The target is an MPN domain-containing protein from Chloroflexota.

Target sequence: MEEKVLQVKRPLFQVMLEHLQAHYPLEACGILAGTANHACHMYVVDNSLNSPTAYKMDPQQQLQAMIDLEERGWEMVALFHSHPTGPERPSQADIAQAYYPASVYVIVSLADRDNPVVRGFYIENGRYHEVKINVE

Starting minibinder: RRRIRLIFPLPDFSRAEVLELLQDVAESRGFDSIPEPEPPDDDEDSSIWRFEFDVDDEARRRR

Modelled complex:
């Protein structure tokens, strides 16, 4: 497959949005697990910073999720977080802290809460490029 | 049984704090032992730790 597309079923996509909306105006985050760019499960991870402009996944919850998905035979297909007032693209901090080049970084802008904007990116070596997200 | 490798940024964690994190995770998951963490490379900004775990596809059936 020459171009990668993140596949997410609509019920899971809605659960992700509900989680992010529930923490507005703070940044919230989590992990999507699955295989072959198909997300099938979501892990909720606390944002340890309690900040509207930055996030850091709670280390124990993140590690537990990463071990759990491996035990289930899954991959970490995406990491997601919200931008309550920020742009629809990765911030410089997001780029500097992107340690997983094989995973899609899903950014959900809640600048318009009634019409969230969801975009995905691969991030590596100080650069990013957009990845299509298909919601089925 | 499979061995997995995790890359995990832990800025500002000492080795002792990393070991406590691994101990807590091992206890909660019922692992017999914790992995020996590989420290960050000798680079002034690196906080990335590497952990190797042996996982069993049947592990959760025992619970």
């Amino acid at each position: 497959m020459e171009e990668k597309v993140l596949q997410v079923k609509r019920p899971l996509f809605q659960v992700m949005l509900e989680h992010l909306q529930a923490h507005y105006p703070l940044e919230a985050c989590g992990i999507l697990a699955g295989t072959a760019n198909h997300a099938c499960h979501m892990y909720v991870v606390d944002n340890s910073l309690n900040s509207p402009t930055a996030y850091k996944m709670d280390p124990q919850q993140q590690l537990q999720a990463m071990i759990d998905l491996e035990e289930r035979g899954w991959e970490m297909v995406a990491l997601f977080h919200s931008h309550p007032t920020g742009p629809e693209r990765p911030s410089q901090a997001d780029i500097a802290q992107a340690y997983y080049p094989a995973s899609v970084y899903v950014i959900v802008s809640l600048a318009d809460r009634d019409n969230p904007v969801v975009r995905g990116f691969y991030i590596e070596n100080g650069r990013y490029h957009e990845v299509k997200i298909n919601v089925e | 049984r499979r061995r997995i490798r995790l890359i995990f940024p832990l800025p500002d964690f000492s080795r002792a704090e990393v070991l406590e994190l691994l101990q807590d995770v091992a206890e909660s998951r019922g692992f017999d032992s914790i992995p020996e963490p590989e420290p960050p490379d000798d680079d002034e900004d690196s906080s990335i730790w590497r952990f190797e775990f042996d996982v069993d596809d049947e592990a959760r059936r025992r619970r």

All structures and changes in binding described here are predictions, not measurements.

## Candidate 1: F8Y, L10F

With F8Y in its first strand and L10F in the following loop, the binder ranks worse than the starting baseline. Binder F8 lies against target P59, Q62, L63 and M66, and L10 also meets P59. The candidate cannot be placed reliably, so crowding of this patch is only a possible explanation.

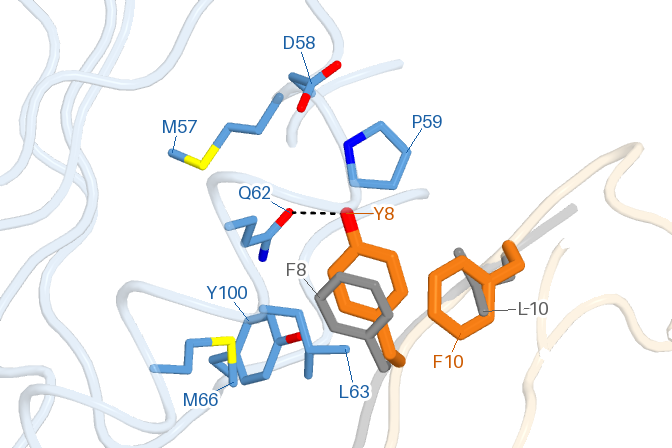
F8Y and L10F, with old side chains gray and new ones orange, near target residues in blue, including P59, Q62, L63 and M66. Dashes in these pictures mark polar contacts in a single prediction; some don't hold up in repeat predictions, and the text doesn't count them.

## Candidate 2: F8I, D41Q

Pairing F8I with the loop replacement D41Q raises predicted affinity sharply and sets a new baseline. Binder I8 gives up target P59 but keeps Q62, L63 and M66. Elsewhere, binder P11 reaches target K56, and binder D45 rests against target Y99 and hydrogen-bonds to it. A smaller hydrophobic side chain may let the strand settle better, although D41Q could contribute despite making no lasting contact.

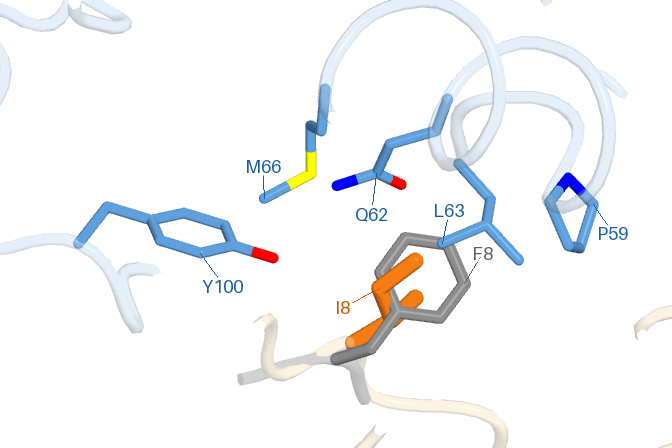
F8I beside target P59, Q62, L63, M66 and Y100.

## Candidate 3: G30E

G30E, in the loop after the binder's helix, gives a poorer predicted binder and is dropped. Neither residue engages the target consistently, yet binder D45 loses its packing against target Y99. The loop may need glycine's flexibility; direct contacts offer no explanation.

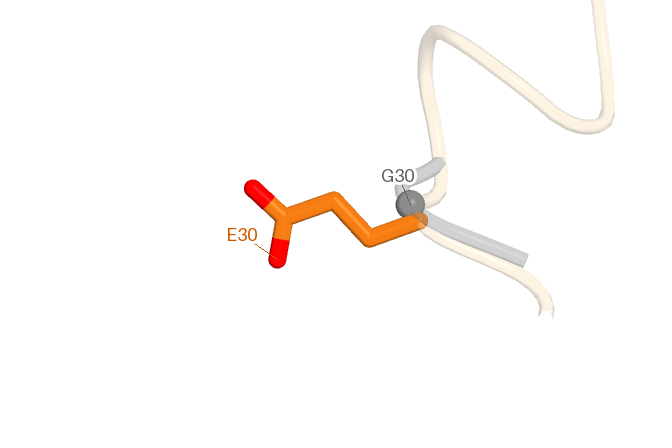
G30E, with no target residue near enough to draw.

## Candidate 4: L6M, V25T, D57R, R60E

Together, L6M, V25T, D57R and R60E rank far worse. In the baseline, strand residue L6 covers target M66 and I67, and helix residue V25 covers target L63 and Q64. The two loop residues only graze the target around E71. A polar threonine beside L63 may be costly, but no dependable pose emerges and no replacement is isolated.

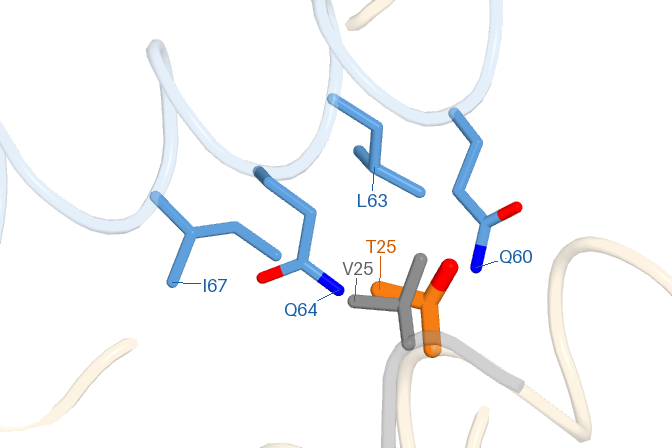
V25T near target Q60, L63, Q64 and I67.

## Candidate 5: V18L

Predicted affinity falls steeply with V18L in the binder's helix. V18 has no persistent target contact and the candidate's placement is uncertain, so the interface does not explain this. The larger leucine might disturb the binder's own packing.

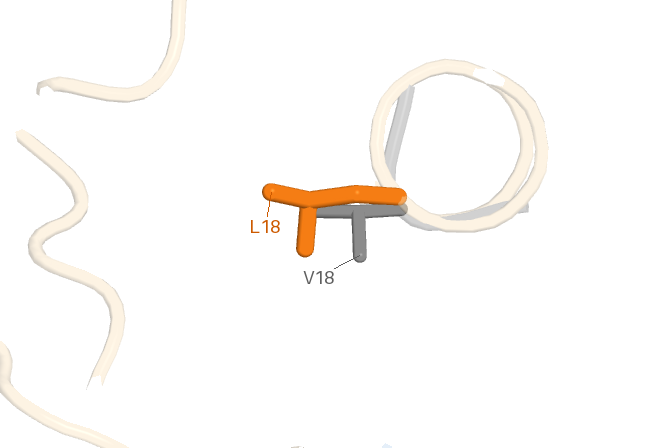
V18L, with no target residue in drawing range.

## Candidate 6: R2Y

R2Y, near the binder's N-terminus, makes a far poorer predicted binder. R2 forms a salt bridge with target E70 and a hydrogen bond to its backbone. Tyrosine lacks the positive charge, which plausibly helps anchor this baseline, and the resulting pose is unreliable.

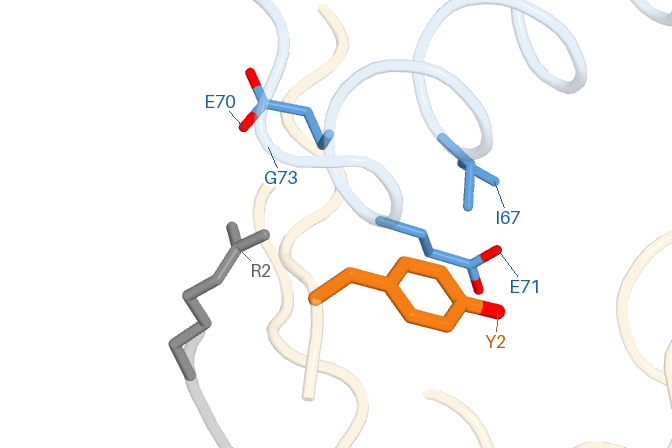
R2Y, laid onto the earlier design's pose, near target I67, E70, E71 and G73.

## Candidate 7: R2V, A59E

The loop replacements R2V and A59E rank worse. Binder V2 loses the hold on target E70, and binder D45 no longer packs against target Y99. Binder E59, like the alanine before it, only brushes target E71. Both replacements make the binder more negative near an acidic patch, which may account for the loss.

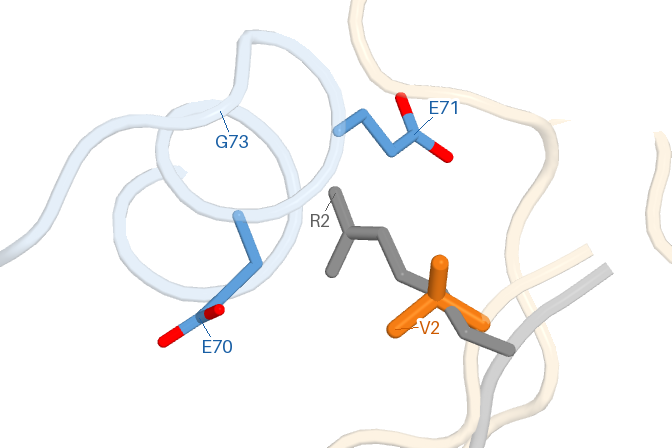
R2V near target E70, E71 and G73.

## Candidate 8: I8H

When the first strand takes I8H, predicted affinity falls. Histidine keeps target Q62 and L63 and adds packing and a backbone hydrogen bond at P59, but leaves M66. Binder F53 also loses target L63, and binder V55 loses target E71. The new polar bond apparently cannot repay the lost packing, and I8 stays.

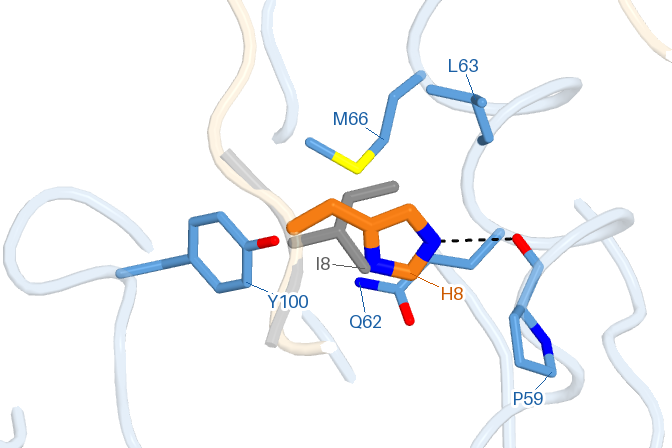
I8H among target P59, Q62, L63 and M66.

## Candidate 9: I7D, R29L

Combining I7D in the strand with R29L in the helix yields a poorer predicted binder. Binder D7 keeps the backbone hydrogen bond to target Y100 but loses the packing against it. Binder L29 touches only target I67, whereas arginine also hydrogen-bonds to Q64 and forms salt bridges with D68 and E71. Binder P11 and D45 let go of target K56 and Y99 too. This candidate cannot divide the cost between its replacements.

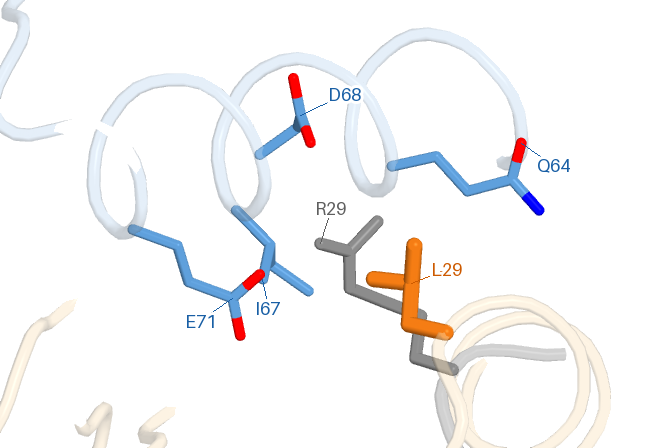
R29L facing target Q64, I67, D68 and E71.

## Candidate 10: R2S, I7H, F31L, R60M

The set R2S, I7H, F31L and R60M ranks far worse. It removes the charge paired with target E70, alters the side chains lying on target Y100 and I67, and replaces a peripheral arginine. Without a trustworthy pose, it is unclear which loss matters most.

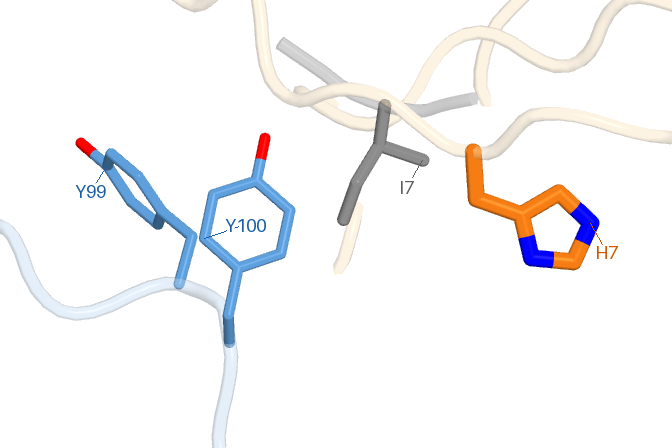
I7H beside target Y99 and Y100.

## Candidate 11: L10F, L21N

Predicted affinity falls a long way with L10F and L21N. Binder L10 meets target P59, while L21, on the helix, covers target P59, Q60 and L63. A polar asparagine probably suits this largely nonpolar spot poorly, but the model finds no convincing arrangement, and the bulkier F10 may share the blame.

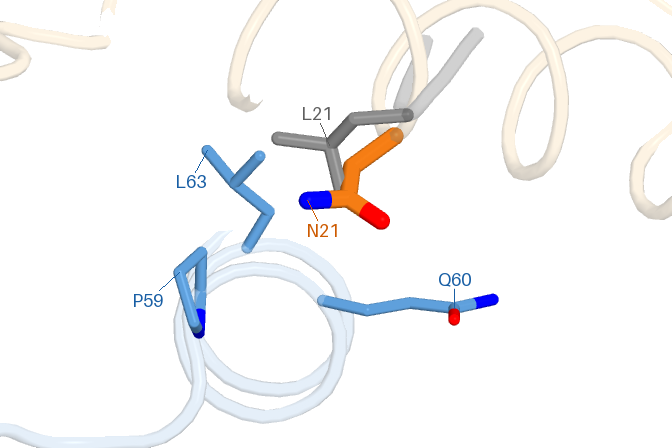
L21N near target P59, Q60 and L63.

## Candidate 12: I4R, I48M

I4R and I48M, one on each binder strand, produce a much poorer predicted binder. The baseline's I4 rests on target E70, and its I48 on target Y99. Although arginine could in principle pair with E70, no reliable complex results. Losing two β-branched residues may weaken the sheet.

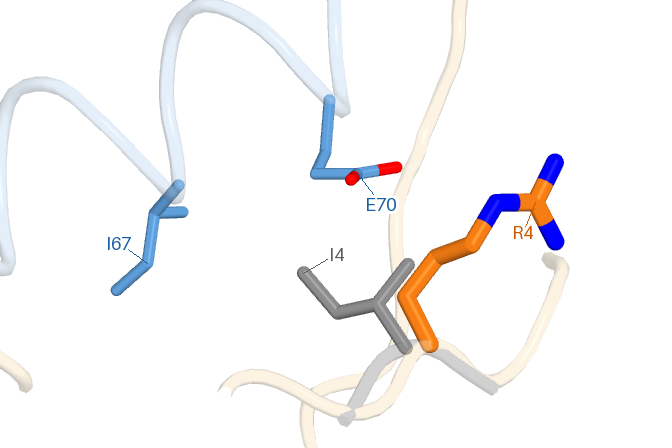
I4R beside target I67 and E70.

## Candidate 13: I4L, V25H, F31Y, D45E

With I4L, V25H, F31Y and D45E, the candidate ranks far worse. All four binder positions contact the target in the baseline: I4 at E70, V25 at L63 and Q64, F31 at I67, and D45 at Y99. Histidine may be too large or polar for the space between the helices, though the uncertain pose cannot confirm it.

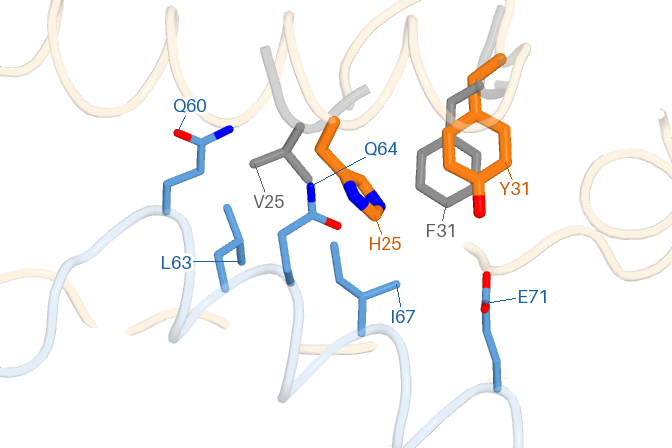
V25H and F31Y, laid onto the earlier design's pose, near target L63, Q64, I67 and E71.

## Candidate 14: L10Y, R29V, D45V, I48L

A large fall in predicted affinity follows L10Y, R29V, D45V and I48L. The valines cannot reproduce binder R29's salt bridges or D45's side-chain polarity at target Y99. The other replacements reshape side chains lying on target P59 and Y99. The new contacts cannot be modelled with confidence, and candidate 2 remains the baseline.

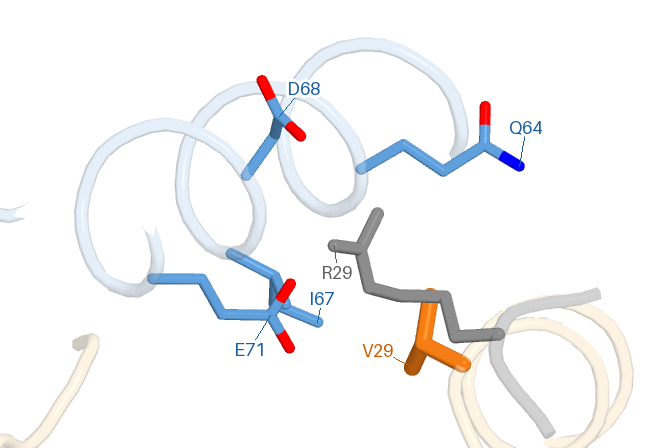
R29V near target Q64, I67, D68 and E71.

## Candidate 15: L6I, I7D, P9A, V55G

L6I, I7D and P9A in the first strand, with V55G in a loop, give a better predicted binder, and all four carry forward. Binder I6 adds target L63 to M66 and I67. D7 only skims the target, and the backbone hydrogen bond to target Y100 passes to binder A9, which lies against both Y99 and Y100. Unlike proline, alanine has a backbone NH, which may enable this shift.

Binder G55 leaves target E71 as binder I4 reaches it. The gain comes despite binder R2 losing target E70 and binder L10 losing target P59, and no single replacement can be credited.

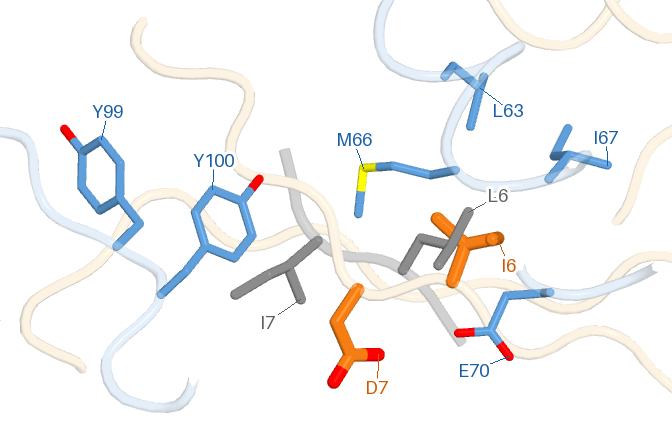
L6I and I7D near target L63, M66, I67, Y99 and Y100.

## Candidate 16: I8M, D24N, F31Y, D56Q

Predicted affinity is essentially unchanged by I8M, D24N, F31Y and D56Q, so the baseline stands. Binder M8 retains isoleucine's contacts and adds target P59, while binder Y31 turns a glancing contact with target E71 into a hydrogen bond. Binder N24 remains marginal at target Q60, and Q56 stays off the interface. The added contacts either bring little or are offset.

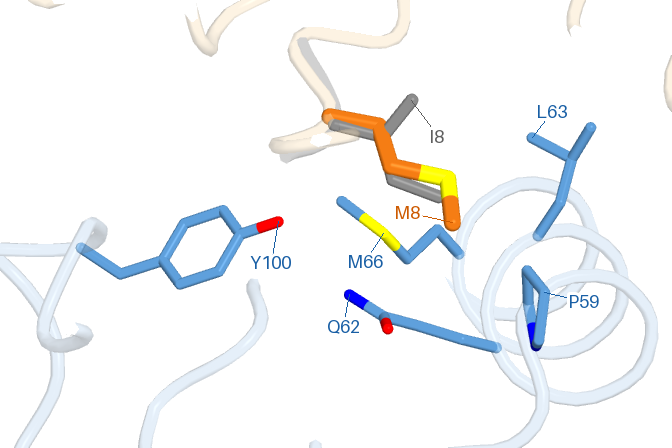
I8M among target P59, Q62, L63 and M66.

## Candidate 17: R29A, Q41D, D43G, A59V

The combination R29A, Q41D, D43G and A59V ranks worse. Binder A29 loses all of arginine's contacts with target Q64, I67 and E71, although binder V25 gains target Q60 and binder F31 settles on target I67. Alanine is probably too short here. The three loop positions have no steady contacts before or after, but could act indirectly.

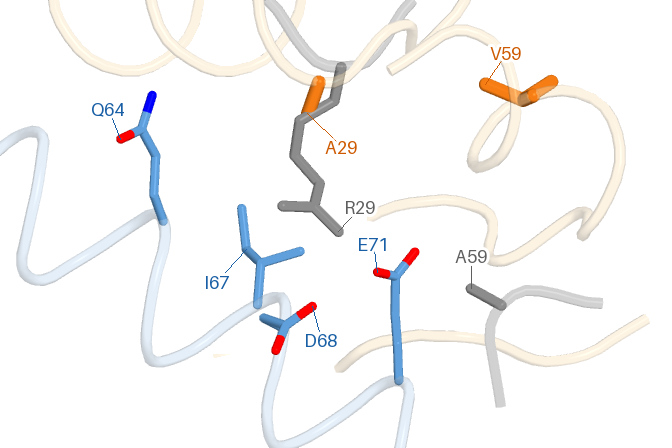
R29A and A59V, with target Q64, I67, D68 and E71.

## Candidate 18: R29L

On its own, R29L raises predicted affinity and is kept. Leucine gives up the hydrogen bond to target Q64 and the salt bridge with E71, but still packs against Q64 and I67. Binder R60 now pairs with target E71, while binder V25 and F31 gain target Q60 and I67, respectively. Packing seems sufficient at position 29 when another residue supplies the charge. Candidate 9 also carries L29 and D7 yet ranks worse than its own baseline, which suggests that their value depends on the surrounding sequence.

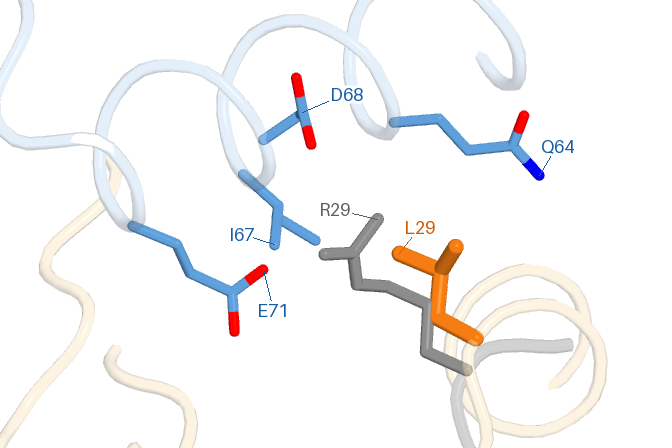
R29L beside target Q64, I67, D68 and E71.

## The resulting design

Candidate 18 is the best overall, ranking far better than the start with a confidently predicted interface. It carries L6I, I7D, F8I, P9A, R29L, D41Q and V55G.

Final sequence: RRRIRIDIALPDFSRAEVLELLQDVAESLGFDSIPEPEPPQDDEDSSIWRFEFDGDDEARRRR

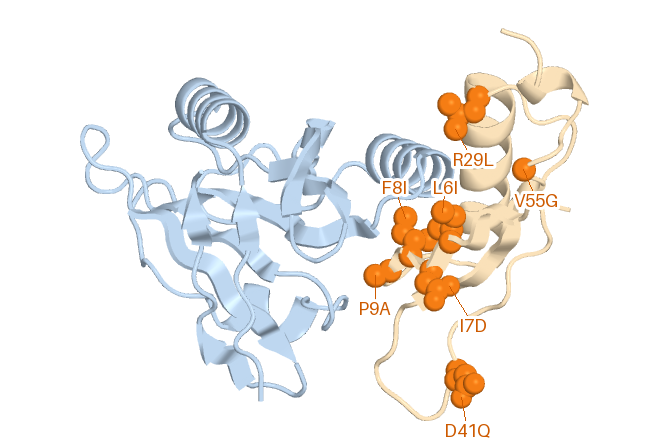
The final complex, with the target pale blue, the binder pale orange and side chains that differ from the start as orange spheres.

## What the target wants

The predictions favor hydrophobic cover along the target helix at P59, L63, M66 and I67. The binder supplies it through I4, I6 and I8 on the first strand and L21, V25 and L29 on the helix, supported by F13, F31, F51 and F53. Position 8 suits an aliphatic side chain: isoleucine outranks histidine, and methionine appears tolerated. Position 29 appears to need enough reach to meet target Q64 and I67.

At target Y99 and Y100, the favored design uses packing and a backbone hydrogen bond from binder A9. Binder S28 hydrogen-bonds to target Q64, and each baseline offers an arginine to the acidic E70–E71 patch, finally binder R60.

The predictions argue against making the binder more negative near that patch, and against G30E and V18L even though neither position contacts the target steadily. Polar residues at binder positions 21 and 25 and aromatics at position 10 also look worth avoiding, although that evidence comes only from combined replacements.